How do you grip a protein surface where oily side chains sit among acids and bases? A binder has to cover the first kind without leaving the others stripped of water and short of partners. That is the problem our nanobody faces on a putative adenylyltransferase from Effusibacillus consociatus.

Here is the target, possibly one domain of the protein: MSVQNNRQSFLGESLDDVLENCLIGIVGLGGGGSQIVQQLAHIGFKHYVLYDYDEIEDTNLNRLVGATKLDVELRLSKMIIAVRLIRGLVPDAVITKVNRRWQEEPDYLKPCDIIFGCLDGYQNRAELEAYTRRSLIPYIDIGMDVKKVDNEPPRMSGQVMQAFRGFPV

And here is the starting nanobody: QVQLVESGGGLVQPGGRLRLSCAASGFTSSIHFAQWYRQSPGTERELVAAIWFPPSPTDYGDSVKGRFTISRDNAKTTVYLEMNSLKPEDTATYYCSAKAGSRFYWGRGTQVTVSS

Predicted structure:
Amino acid sequence: MSVQNNRQSFLGESLDDVLENCLIGIVGLGGGGSQIVQQLAHIGFKHYVLYDYDEIEDTNLNRLVGATKLDVELRLSKMIIAVRLIRGLVPDAVITKVNRRWQEEPDYLKPCDIIFGCLDGYQNRAELEAYTRRSLIPYIDIGMDVKKVDNEPPRMSGQVMQAFRGFPV
Amino acid sequence: QVQLVESGGGLVQPGGRLRLSCAASGFTSSIHFAQWYRQSPGTERELVAAIWFPPSPTDYGDSVKGRFTISRDNAKTTVYLEMNSLKPEDTATYYCSAKAGSRFYWGRGTQVTVSS
Repeated sequence: MSVQNNRQSFLGESLDDVLENCLIGIVGLGGGGSQIVQQLAHIGFKHYVLYDYDEIEDTNLNRLVGATKLDVELRLSKMIIAVRLIRGLVPDAVITKVNRRWQEEPDYLKPCDIIFGCLDGYQNRAELEAYTRRSLIPYIDIGMDVKKVDNEPPRMSGQVMQAFRGFPV
Repeated sequence: QVQLVESGGGLVQPGGRLRLSCAASGFTSSIHFAQWYRQSPGTERELVAAIWFPPSPTDYGDSVKGRFTISRDNAKTTVYLEMNSLKPEDTATYYCSAKAGSRFYWGRGTQVTVSS
């Protein structure tokens, strides 16, 4: 899908400008992370930094958006599945893939305009939140706000749009 | 005005070498990273290489690993792409991109053509 950049907007920003310029960090591509990736790609965001180093397992199939039984048989990484999901919705997406723990390579997060934290474990989530606070990067922790209700996805798209309304260009 | 200007493209034989340069000028915010992309008509943009400021880790697309090297000067005003062992499938327009502040900036591109 081609998105026109309205550079003559009097306010200096349009939805197209936000979609073309916003860099979204997603730390963890499990159940919450895969749902957020799908929603953001459906909205049309173009630029992603993804962190995950795990392979898909049978226990992921019912929670990982876009995953198939064949993916498990092939032992594909969760990263491959997430990239496939994004590219299916935004073929020209620009995706930085970090197949390491975020603590090992945190500098890929620094330029992000917003970071979604989708990690397991209180300590990992607390460390990421502290890092984003020190770096003054808007942060949304999916593990704290996501509830596993029977077959209902998290509702994050409105939160993402509200978070970007206050960003200077 | 932030400007990214690519240079160094041209016609080269298979197995040849080229060095692309991306000169950054007018930046008022710190550059977080720079990237080289390439695109042939009718295809999607492909990430070729990326370099982060600082520390300066690098990353490469699978099709160019071991043949291409991204680097930058100490003044952080120019980013380079050293291209070795060029193949006909490397033919494309090469774009420099950088994220500074909250925006991505793009150059106009430089053509690389690999043919005998």

Every structure and binding effect here comes from computation, not experiment. Numbering runs sequentially along each chain, without an antibody scheme. Each step makes swaps in the best binder so far, which we call the reference.

## Step 1: Two swaps in CDR3

We begin with K99->Q and S102->F, and the result is far inferior by the score. In the reference, K99 lies against target L23 and P111 and forms a salt bridge with D113, while the binder's S102 only grazes the surface. The variant cannot be placed reliably. Losing the charge is a plausible cause, but so is the added bulk.

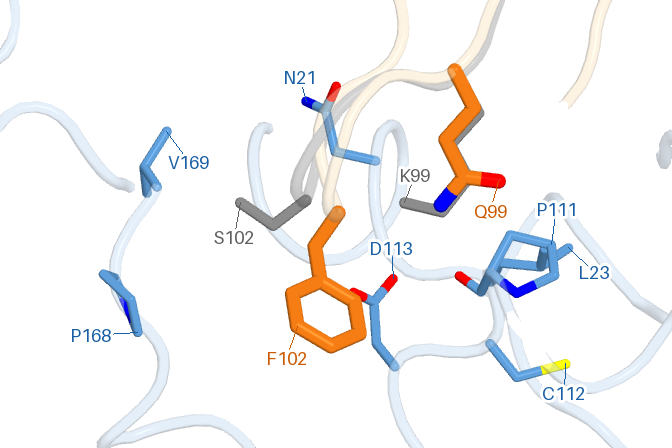
K99->Q and S102->F, overlaid on the earlier pose near target L23, P111 and D113, with old side chains gray, new ones orange and target residues blue. Dashes in these pictures mark polar contacts in a single prediction; only those that persist from model to model count as bonds in the text.

## Step 2: Leucine in CDR1

F33->L is predicted to strengthen binding greatly. Phenylalanine touches target L23 and P111, and leucine keeps only P111. But look elsewhere: binder W52 and T58 both gain hydrogen bonds to target Y108. Perhaps the smaller side chain lets CDR2 settle. This becomes our reference.

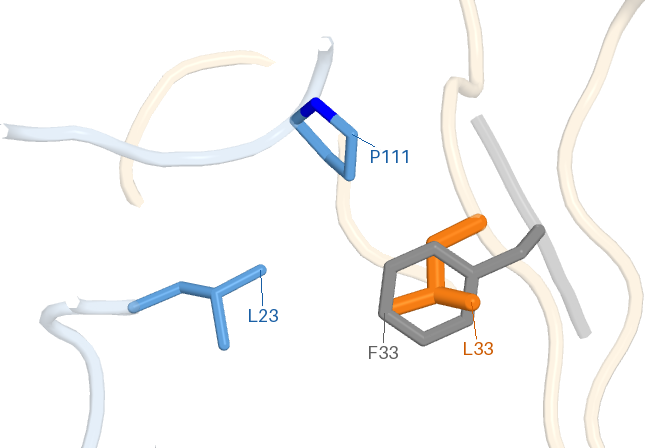
F33->L beside target L23 and P111.

## Step 3: A pair of tyrosines

H32->Y with F104->Y leaves the score about level. Y32 keeps target P111 and adds K110, while Y104 repeats the old contacts with target N21 and H47, backbone hydrogen bond included. The rings seem to do much the same jobs as before, and the reference stands.

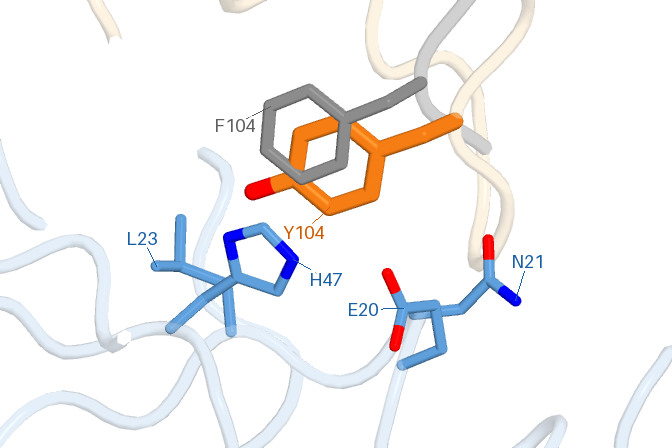
F104->Y near target N21 and H47.

## Step 4: Serine and arginine

Next come T58->S and K99->R, predicted to weaken binding sharply. T58's backbone bonds to target Y108, and K99 pairs with target D113, but the variant has no dependable placement. Arginine keeps the charge, so charge there is evidently no guarantee. Lysine's shape may matter, though we cannot clear the serine.

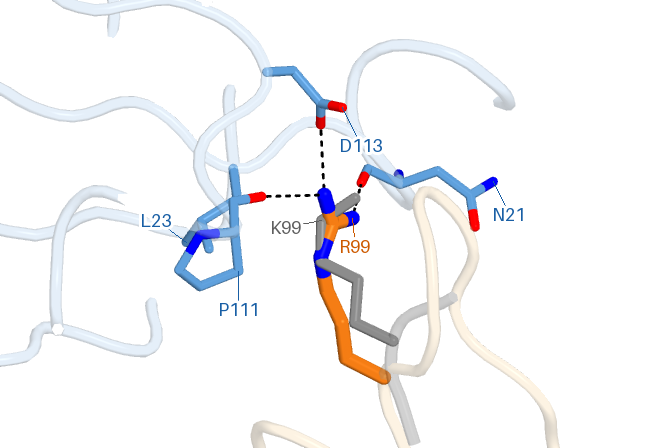
K99->R among target L23, P111 and D113.

## Step 5: Two prolines

With P55->G and P57->A, the design is far inferior by the score. Both prolines rest on target D107; afterwards glycine only skims it, and alanine retains just Y108. Binder L33 leaves target P111, and both hydrogen bonds from step 2 disappear. Proline restricts the backbone, so removing two may loosen the loop.

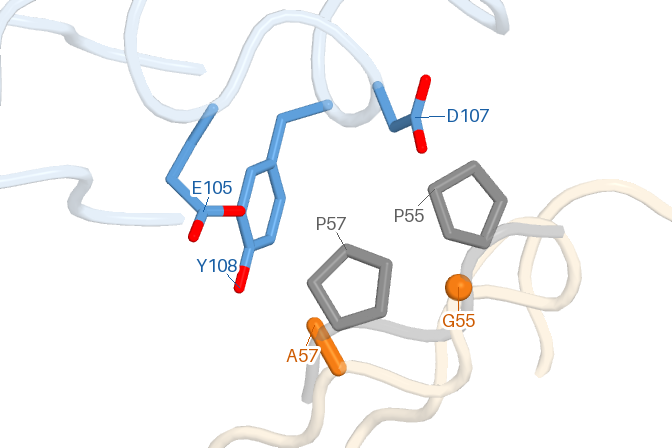
P55->G and P57->A by target D107 and Y108.

## Step 6: Lysine at position 54

P54->K alone is predicted to weaken binding. Old and new residues both merely brush target K110, so the contacts do not explain the loss. We keep the reference.

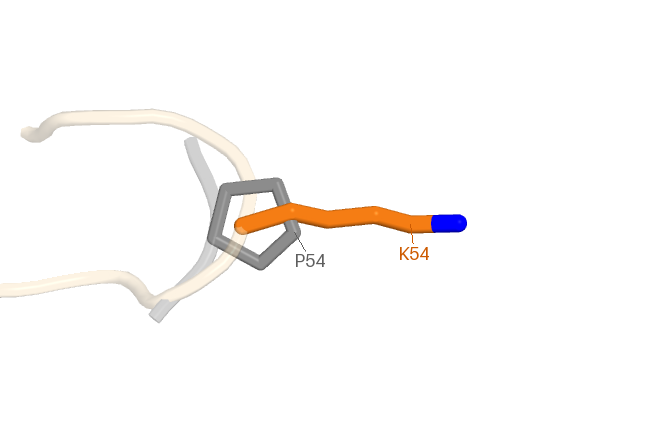
P54->K, with no target residue near enough to draw.

## Step 7: Lysine with glycine

Now combine P54->K with P55->G: the pair is superior by the score. The binder shifts, and K54 forms a salt bridge with target D107 and a backbone hydrogen bond to Y108, while G55 gives up proline's contact with D107. Binder Q35 gains a hydrogen bond to target H47, binder Y37 trades target V94 for a bond to D92's backbone, and binder R45 pairs with target E20. The binder does lose L33's contact with target P111 and W52's bond to target Y108.

Each swap has appeared in a losing design. Together, glycine's flexibility may let lysine reach the acid. We carry both forward.

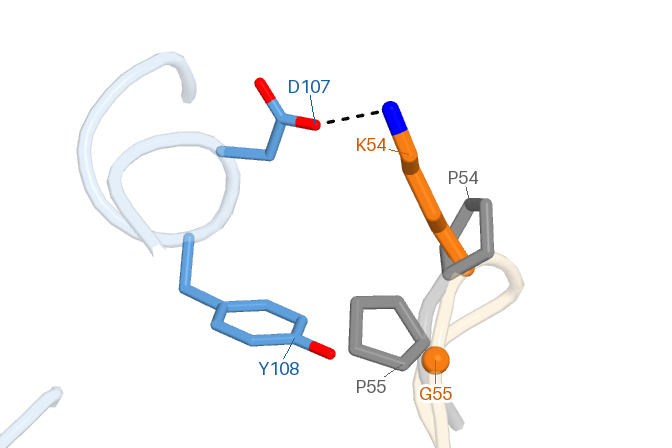
P54->K and P55->G at target D107 and Y108, with the old binder overlaid on the new pose.

## Step 8: Two leucines

W52->L plus R103->L is predicted to weaken binding greatly. Tryptophan spans target L23, V49, T96, Y108 and P111 and hydrogen-bonds to T96. Leucine reaches only T96 and Y108, and binder K54 loses its salt bridge. Position 103 hardly meets the target either way. That points toward position 52 and the lost bridge, though neither swap is isolated.

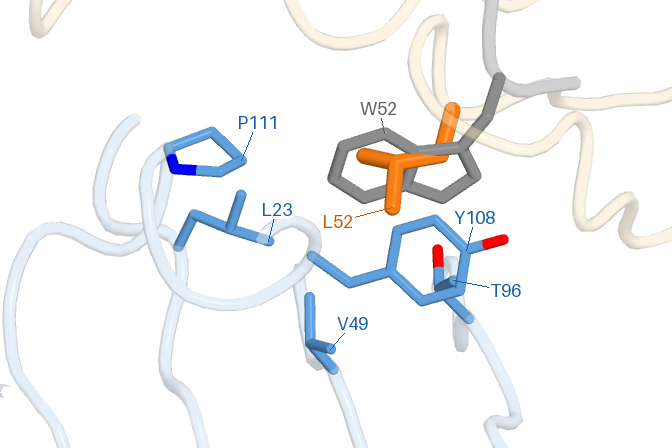
W52->L facing target L23, V49, T96, Y108 and P111.

## Step 9: Methionine and leucine

For W52->M with P57->L, predicted binding is essentially unchanged. Methionine keeps target T96, Y108 and P111, and L57, like proline, covers the first two. New contacts elsewhere, including binder A50 on target V94, may offset the missing ring. Neither swap is kept.

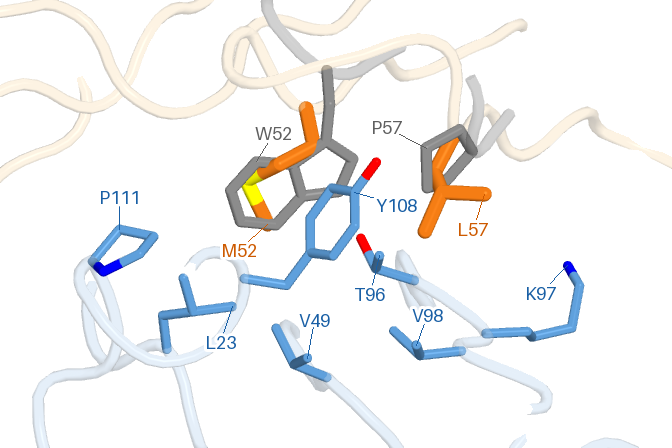
W52->M and P57->L around target T96, Y108 and P111.

## Step 10: Arginine at position 102

S102->R ties with the reference. Where serine made glancing contact, arginine bridges to target D113 and leans on P168. Why no gain? Possibly the cost of ordering and dehydrating arginine cancels the attraction.

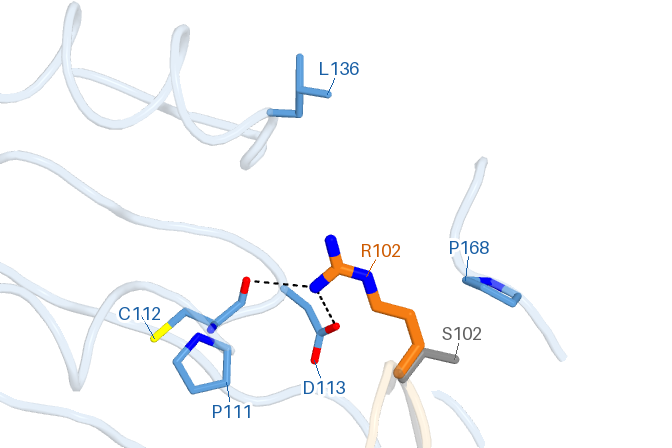
S102->R near target D113 and P168.

## Step 11: Positions 57 and 102

Pairing P57->L with S102->R makes little difference to the score. Leucine adds target V98, arginine again reaches target D113, and binder S56 gains a backbone bond to target Y108. Extra contacts need not add up to an advantage, and the reference stays.

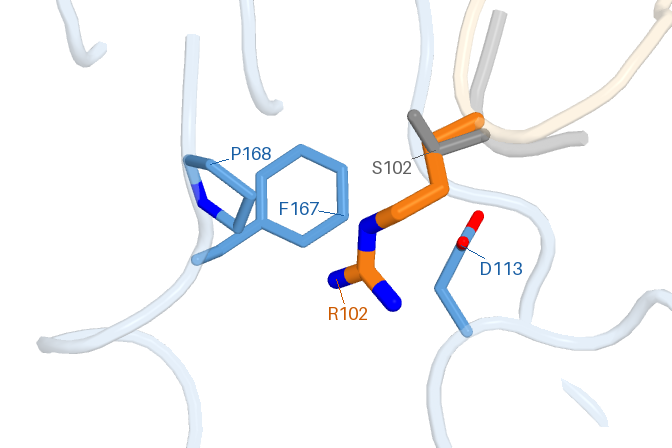
S102->R beside target D113, F167 and P168.

## Step 12: Positions 57 and 59

P57->Y and D59->M give a design far inferior by the score. D59 has a salt bridge to target R87 and a hydrogen bond to the backbone of I95, and methionine preserves neither. The binder sits differently, with M59 on target Y108 and position 57 moving from target T96 and Y108 to D107 and K110. Either the lost acid or the bulky ring could be responsible.

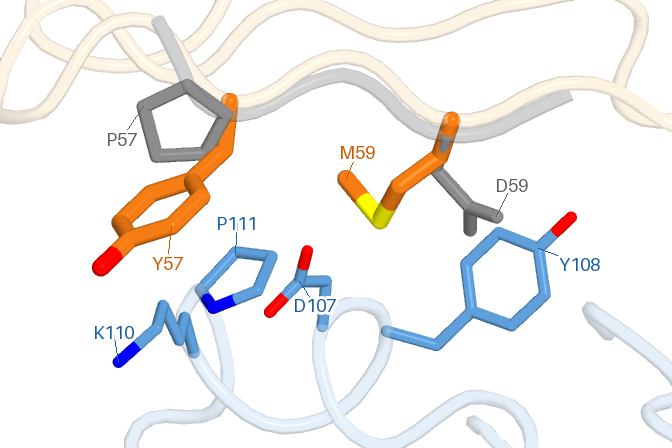
P57->Y and D59->M near target D107, Y108 and K110, with the old binder overlaid on the new pose.

## Step 13: Smaller residues in CDR3

S102->G with F104->A is predicted to weaken binding severely. F104 lies against target N21 and H47, with a backbone bond to N21, and the variant finds no convincing orientation. Losing the ring seems the likelier cause, although glycine may also slacken the loop.

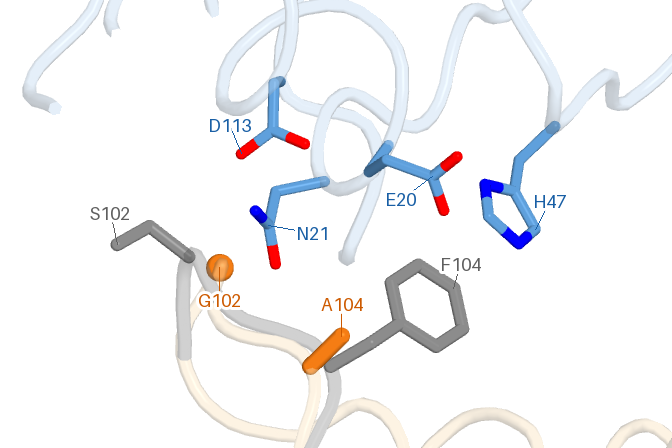
S102->G and F104->A, overlaid on the earlier pose near target N21, H47 and D113.

## Step 14: Positions 56 and 102

The score holds roughly steady with S56->G and S102->R, so neither is adopted. Arginine again finds target D113, and position 56 still only grazes target Y108. Binder G55 gains a backbone bond to that tyrosine while P57 slips off target T96, perhaps an even trade.

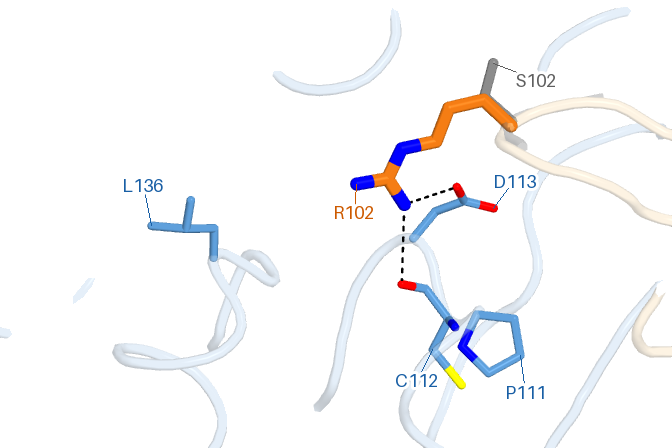
S102->R by target P111 and D113.

## Step 15: Serine and methionine

H32->S together with W52->M is predicted to strengthen binding, and we keep both. Serine preserves histidine's contact with target P111. Methionine covers less than tryptophan, just target T96 and Y108, and binder K99 loses a hydrogen bond to target N21. However, binder L33 now meets target V94, and binder F53 settles on target D107 and Y108. The smaller residues may make room for their neighbours, but the credit belongs to the pair.

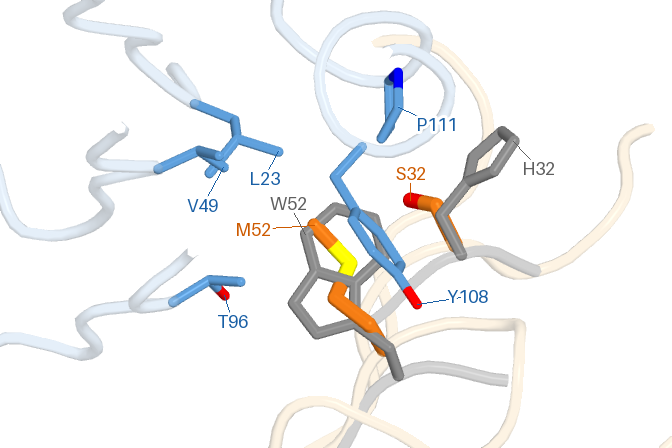
H32->S and W52->M near target T96, Y108 and P111.

## What this target wants

That design is our best, far superior to the start by the score and confidently modelled. It carries H32->S, F33->L, W52->M, P54->K and P55->G.

Here is its sequence: QVQLVESGGGLVQPGGRLRLSCAASGFTSSISLAQWYRQSPGTERELVAAIMFKGSPTDYGDSVKGRFTISRDNAKTTVYLEMNSLKPEDTATYYCSAKAGSRFYWGRGTQVTVSS

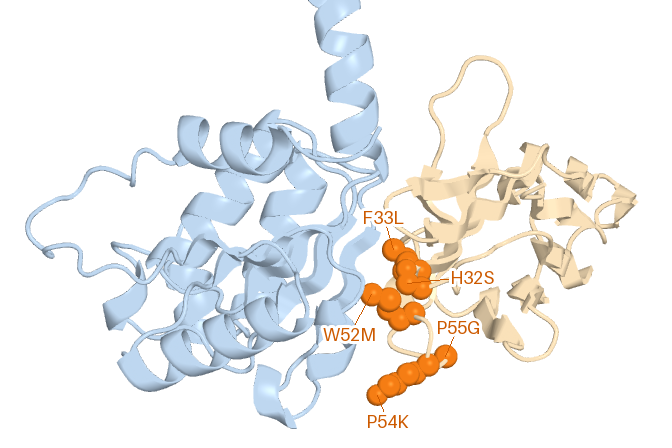
The final complex, with the target pale blue, the binder pale orange and the changed side chains as orange spheres.

The predictions favor nonpolar cover for target V94, T96 and Y108, supplied by binder L33, M52, F53 and P57. Leucine beats phenylalanine at 33, and methionine at 52 is favored alongside serine at 32. In CDR3, they favor an aromatic ring at 104 against target N21 and H47.

They also favor matched charges: binder K99 with target D113, binder D59 with target R87 and K97, binder R45 with target E20 and D92, and binder K54, accompanied by glycine at 55, with target D107.

What should we avoid? The large predicted losses involve replacing binder K99 or D59, removing the ring at 104, putting leucine at 52, or dropping prolines 55 and 57 together, though each warning comes from a double swap. An extra salt bridge from position 102 brings no clear predicted benefit.